Scientist: The target is a FeoA-like domain protein, annotated as a ferrous iron transporter component, from a Planctomycetota bacterium. Its site mixes an exposed strand edge, hydrophobic side chains and charges of both signs. How does a binder satisfy that backbone and cover the nonpolar surface without stranding a charge?

The target sequence is: MSTALQLTLESLADGEAARIVDYCGDCECANRLSEIGLRIGVNVRMVKQGCPCIVAIGEQRLCYRPHDDCTVIVELN

We start from this 89-residue minibinder: EKLIARFRNRNIEIIIYAERESGNVVRLRVLLIDGDGVKEIVVRMPPGDLDEEFARDLIRAILELFGVDASVDDNDIEFFPLKEILEND

This is the structural model for those sequences.
């Protein structure tokens, strides 16, 4: 029996992997992130933590600037 | 693709090319050139985040990612116009 640990995507350390489970905040911001590939259910790995941060989804890399009003919620695997 | 930024410090060079892939996605191709050769990373981002400050901060992130010890001074970065990348025509 395990309790899933939920974190913000930007808080992952370099190399950590997680699955996107939710967005918190502004839905327009969530739509923009979804458009580049940060969608619920997707597995993501932190490549370089920071602002902007660089994350990996499969063989693609995404970068974006974390915003206080729109937060991507992940679960550690 | 359009050149949007070029960073040079000593033997280190970072070049950023950009292309609007869709109304909501910009593709950046970033080259890191040093004495050991050329490294490339391709990233995608929302168009609304792309400006000179973002490009400078991305250059710093790339240096850190590849373990390159170089300071980023605004005088070391040549910026190029972003209008064609950011306008959705």

Colleague: Every structure and binding effect here comes from computational prediction, not measurement. In the starting model, the binder's fourth strand pairs with the target, Arg44 making backbone hydrogen bonds to target Arg61 and Cys63. The binder's first helix lies alongside, reaching target Lys48, Pro52 and Arg65, while binder Val25 and Pro46 touch target Ile36. Each candidate is built on, and compared with, the parent, meaning the best design so far.

Scientist: Would a candidate with Asn24 to His, Val42 to Thr and Val43 to Leu bind better or worse than the parent?

Colleague: Worse, by prediction. In its loop, His24 lacks asparagine's contact with target Glu35. On the pairing strand, position 42 still only grazes target Arg61. Leu43 adds target Ile54, but binder Ile41 and Met45 lose their packing, so the longer side chain may disturb its neighbours.

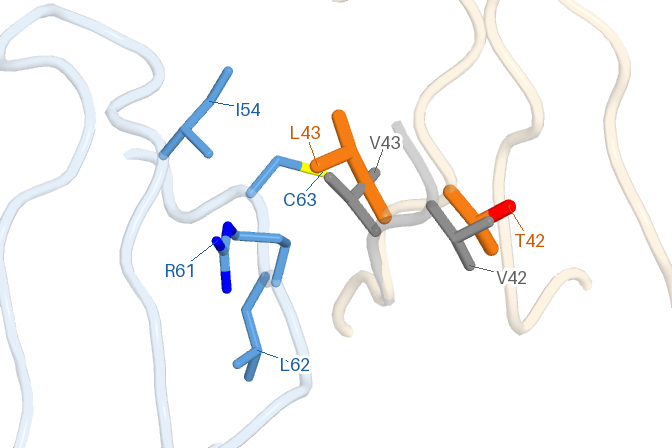
Val43 to Leu and Val42 to Thr near target Ile54, Arg61, Leu62 and Cys63, with old side chains gray, new ones orange and target residues blue. Each close-up shows one of several predicted models, with close polar atoms joined by dashes; only those that persist from model to model count as bonds in the text.

Scientist: Do Asn24 to His, Arg44 to Leu and Glu64 to Arg reduce affinity?

Colleague: Yes, predicted affinity falls sharply. The parent has the strand pairing at Arg44 and a salt bridge from helical Glu64 to target Lys48. This candidate cannot be placed reliably, so there are no new contacts to read and no single mutation to blame.

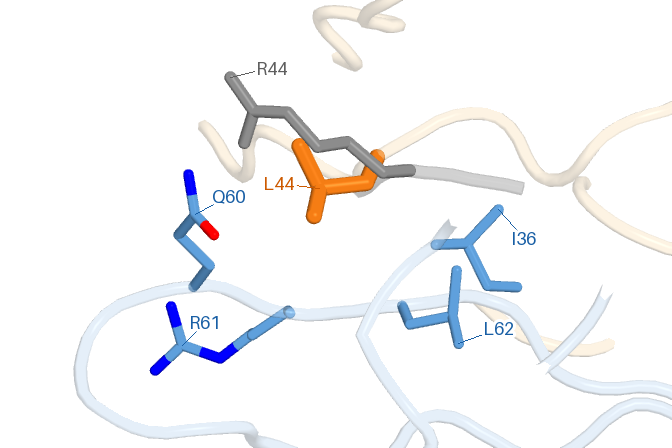
Arg44 to Leu beside target Ile36, Gln60, Arg61 and Leu62.

Scientist: With Val25 to Leu, Arg44 to Gln and Ile62 to Tyr, does the binder hold on as well as before?

Colleague: No, its modelled hold is far weaker. Leu25, on the third strand, still meets target Ile36, and Gln44 keeps the backbone pairing. Tyr62, in the helix, gives up a marginal touch on target Ile54, and binder Asn24 leaves target Glu35. Such small changes hardly explain the drop.

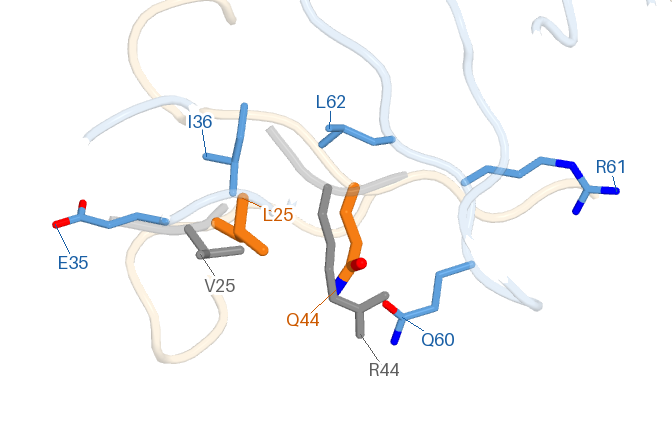
Arg44 to Gln and Val25 to Leu among target Glu35, Ile36, Gln60, Arg61 and Leu62.

Scientist: Are Arg44 to Gln, Ile62 to Gly and Leu65 to Ile better or worse for binding?

Colleague: Much worse, as computed. Gln44 adds a hydrogen bond to target Gln60, but Gly62 makes no lasting contact, and Ile65 keeps only target Lys48 where leucine also reached Val47. Glycine and beta-branched isoleucine suit helices less well than the residues they replace, which may contribute.

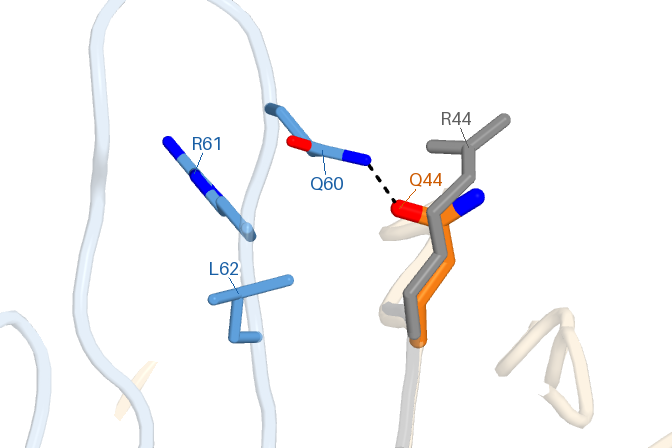
Arg44 to Gln beside target Gln60, Arg61 and Leu62.

Scientist: Do Asn24 to Glu, Arg44 to Gln and Asp49 to Ser lower affinity?

Colleague: Yes, it is predicted to fall. Glu24 loses target Glu35, plausibly through repulsion, and Ser49 drops the hydrogen bond that this loop's aspartate made to the backbone of target Arg65. Gln44 stays paired and touches target Leu62, without making up the difference.

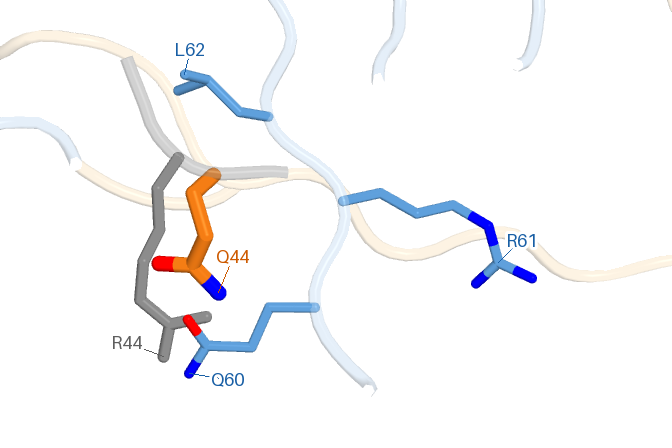
Arg44 to Gln with target Gln60, Arg61 and Leu62.

Scientist: Does a candidate with Val43 to Ile and Phe54 to Tyr keep its grip?

Colleague: No, the predicted grip is much weaker. Ile43 trades target Arg61 for Leu62, and binder Met45 comes off target Cys63. In the helix, Phe54 nestles against target Pro52, Cys63, Tyr64 and Arg65; tyrosine loses the Tyr64 contact.

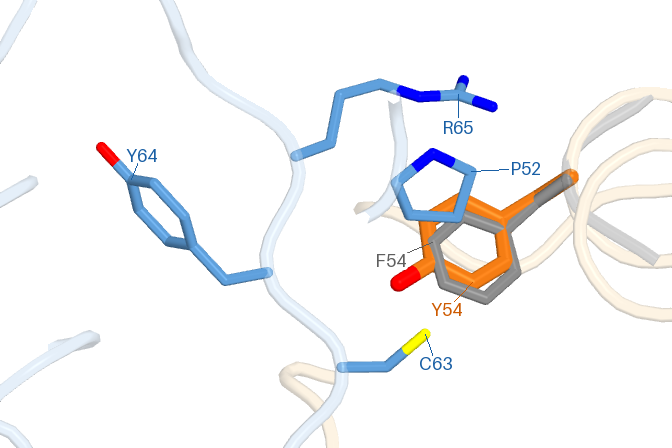
Phe54 to Tyr against target Pro52, Cys63, Tyr64 and Arg65.

Scientist: Would Glu53 to Tyr with Phe54 to Tyr bind better or worse?

Colleague: Far worse, in the model. Position 53, also helical, loses only a glancing contact with target Arg65. Again Tyr54 misses target Tyr64 and binder Met45 leaves target Cys63. That repetition suggests the added hydroxyl fits poorly here, though neither candidate tests it alone.

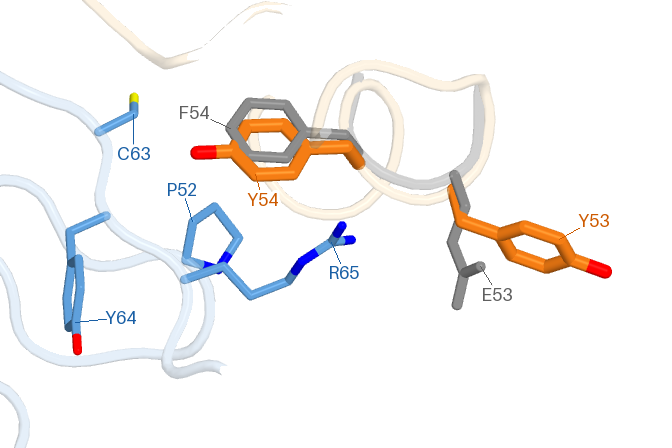
Phe54 to Tyr and Glu53 to Tyr near target Pro52, Cys63, Tyr64 and Arg65.

Scientist: Do Asn24 to Gly and Met45 to Pro cost affinity?

Colleague: Yes, a great deal by prediction. No dependable arrangement emerges to replace Asn24 against target Glu35 and Met45 against target Cys63. Proline lacks a backbone NH and restricts the chain, so it could distort the strand right beside the pairing at Arg44.

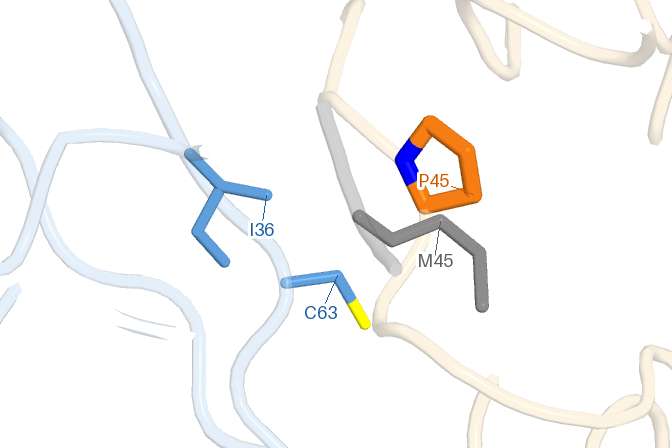
Met45 to Pro near target Ile36 and Cys63.

Scientist: With Pro46 to Leu and Ala61 to Thr, does it hold on as well?

Colleague: Yes, and it is predicted to hold better, so this becomes the parent. Leu46, in the loop after the pairing strand, keeps target Ile36 and adds Arg32. In the helix, alanine scarcely reached target Lys48; Thr61 rests against Lys48 and Ile54 and hydrogen-bonds to the Pro52 backbone. Both seem to fill unused space, though their shares cannot be separated. The gain comes despite binder Glu64 losing its salt bridge.

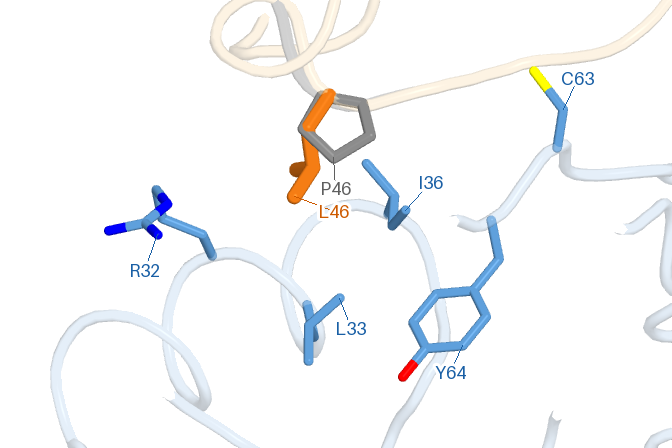
Pro46 to Leu beside target Arg32, Leu33, Ile36, Cys63 and Tyr64.

Scientist: How would Phe54 to Glu, Leu58 to Glu and Glu64 to His compare with this parent?

Colleague: Predicted binding is far worse, with no trustworthy placement. In the parent, Glu64 only skims target Lys48 and Gln49, but Phe54 and Leu58 both cover target Pro52 and Cys63. Burying carboxylates on that nonpolar patch would strip their water with little in return, the likeliest explanation.

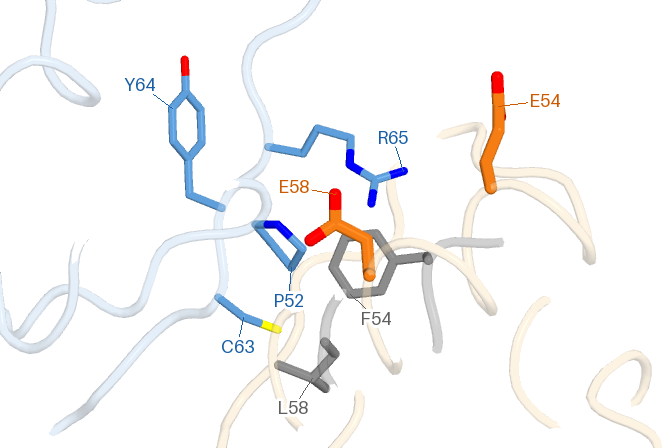
Phe54 to Glu and Leu58 to Glu, overlaid on the parent's pose, near target Pro52, Cys63, Tyr64 and Arg65.

Scientist: Do Glu53 to Asp, Asp57 to Val and Leu58 to Met reduce affinity?

Colleague: Yes, computed affinity drops. Along the helix, Asp53 drifts from target Arg65, Val57 swaps a salt bridge with that arginine for contact with target Pro52, and Met58 keeps target Cys63 but loses Pro52. Binder Thr61 also loses its hydrogen bond. New salt bridges from binder Asp51 and Glu64 apparently cannot compensate.

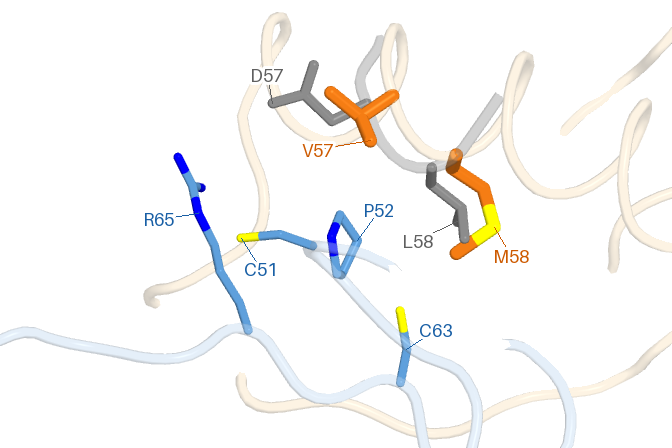
Asp57 to Val and Leu58 to Met near target Cys51, Pro52, Cys63 and Arg65.

Scientist: Does the hold survive Asn24 to His, Glu53 to Trp and Ile62 to Arg?

Colleague: No, it is predicted to weaken greatly, and the docking becomes uncertain. The parent's Asn24 hydrogen-bonds to target Glu35, while Glu53 and Ile62 lie at the interface's margin. Tyrosine, glycine and arginine at 62 all accompany large losses, so isoleucine may support the binder's own fold.

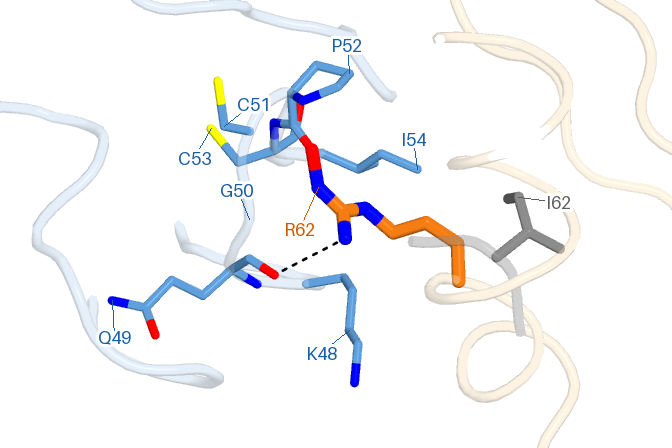
Ile62 to Arg near the target stretch from Lys48 to Ile54.

Scientist: Would Thr61 to Asp and Leu65 to Glu bind better or worse?

Colleague: Much worse, by prediction. Asp61 still touches target Lys48 but loses Ile54 and the hydrogen bond to Pro52. Glu65 leaves Lys48 and just brushes target Arg61. Acids look attractive near those positive charges, but this end of the helix seems to depend more on close packing.

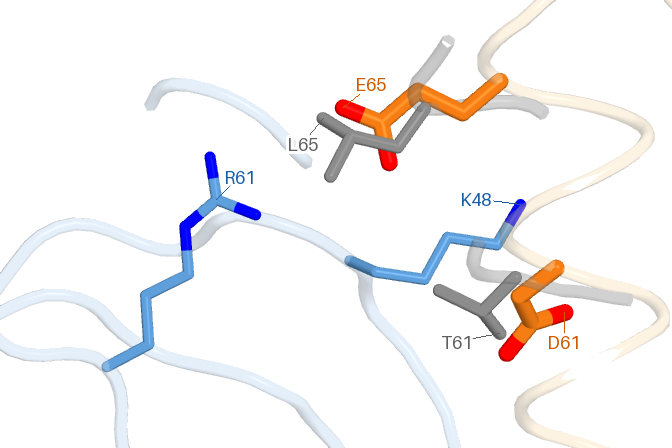
Thr61 to Asp and Leu65 to Glu near target Lys48 and Arg61, with the parent overlaid on the candidate's pose.

Scientist: Do Asn24 to Ser, Asp57 to Tyr and Leu65 to Arg weaken affinity?

Colleague: Yes, severely in the model. Ser24 preserves the hydrogen bond to target Glu35. Tyr57 abandons target Arg65 for packing and a hydrogen bond at Pro52, and the binder's new Arg65 leaves target Lys48, barely reaching Val47. Binder Ile41 and Phe54 also shed contacts, suggesting a wider shift.

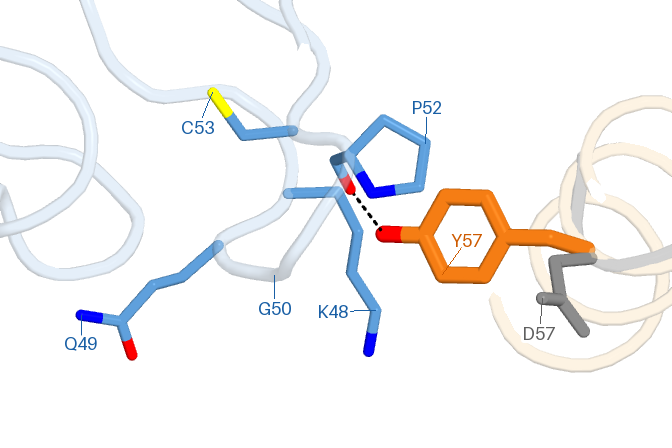
Asp57 to Tyr near target Lys48, Gln49, Gly50, Pro52 and Cys53, with the parent overlaid on the candidate's pose.

Scientist: With Val42 to Gln and Thr61 to Phe, does it hold on as before?

Colleague: No, its expected hold is far poorer. Gln42 remains peripheral. Phe61 adds target Val47 but cannot make threonine's hydrogen bond, and binder Phe54 and Asp57 stop packing against target Arg65. The ring may be too bulky for the helix to sit as it did.

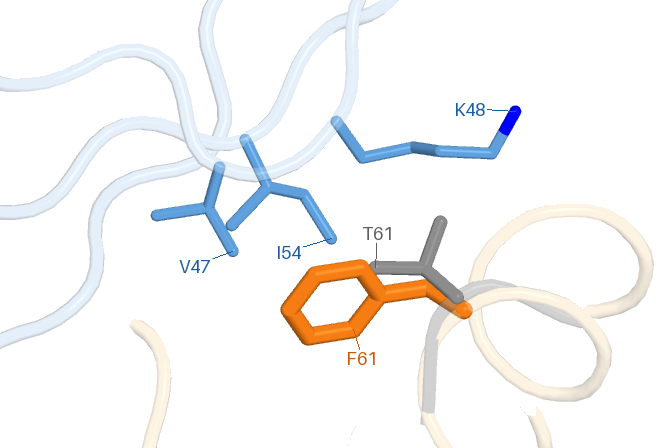
Thr61 to Phe against target Val47, Lys48 and Ile54, with the parent overlaid on the candidate's pose.

Scientist: Would Glu1 to Met, Leu46 to Val and Glu64 to Arg bind better or worse?

Colleague: Better, by prediction, and all three pass into the new parent. Position 1 has no stable target contact either way. Val46 retains target Arg32 and Ile36 with less bulk. Arg64 turns a fleeting contact into a hydrogen bond with the backbone of target Gln49, despite lying near positively charged Lys48, and binder Asp49 now meets target His67. The arginine's reach may help, but it also appeared in an earlier, much weaker candidate and is never tested alone.

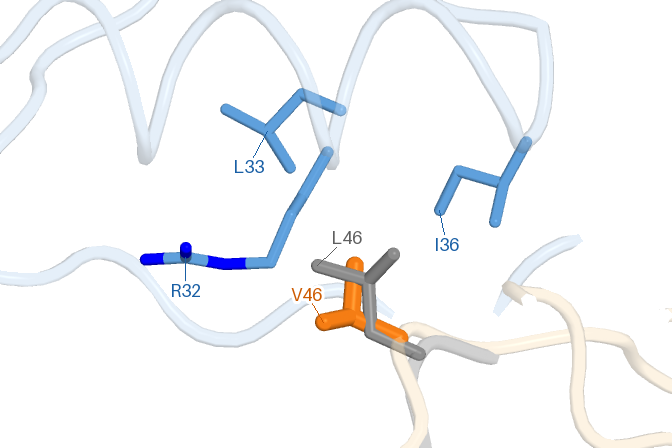
Leu46 to Val beside target Arg32, Leu33 and Ile36.

Scientist: Do Ile33 to Arg and Leu65 to Tyr reduce affinity?

Colleague: Yes, predicted affinity falls steeply. Position 33, on the third strand, stays clear of the target. Tyr65 keeps target Lys48 and adds Val47, while binder Val43 loses target Leu62 and binder Asp49 loses His67. The contacts explain little; the arginine might unsettle the fold, or the ring might crowd the interface.

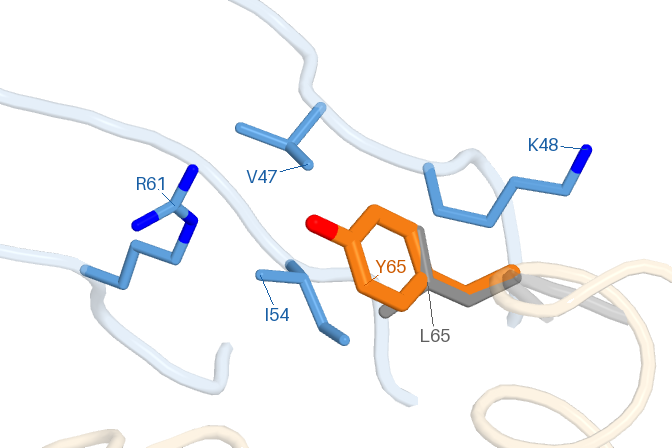
Leu65 to Tyr near target Val47, Lys48, Ile54 and Arg61.

Scientist: Which design comes out best overall?

Colleague: The one carrying Met1, Val46, Thr61 and Arg64. It is predicted to bind better than the start, with a confidently modelled interface.

Its sequence is: MKLIARFRNRNIEIIIYAERESGNVVRLRVLLIDGDGVKEIVVRMVPGDLDEEFARDLIRTILRLFGVDASVDDNDIEFFPLKEILEND

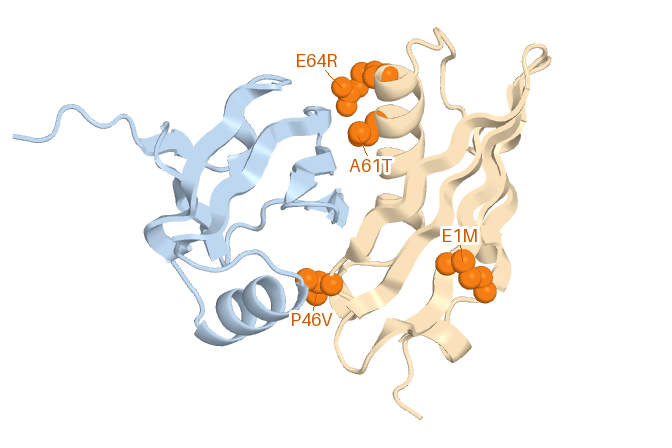
The final complex, with the target pale blue, the binder pale orange and side chains that differ from the start as orange spheres.

Scientist: So what does this target want from a binder?

Colleague: The predictions favor a strand paired through binder Arg44 with the backbone of target Arg61 and Cys63, flanked by hydrophobic Ile41, Val43 and Met45. They favor binder Phe54 and Leu58 over target Pro52 and Cys63, and valine or leucine at binder position 46 against target Arg32 and Ile36. Position 61 suits threonine, small enough to pack while hydrogen-bonding, and position 65 suits leucine against target Lys48. At the rim, binder Asn24, Asp49 and Arg64 offer hydrogen bonds to target Glu35, His67 and Gln49.

They disfavor proline in the pairing strand, charges at binder positions 54, 58, 61 and 65, tyrosine at 54, aromatic bulk at 61 or 65, and replacing Ile62. Since the mutations always come in groups, these preferences remain inferences.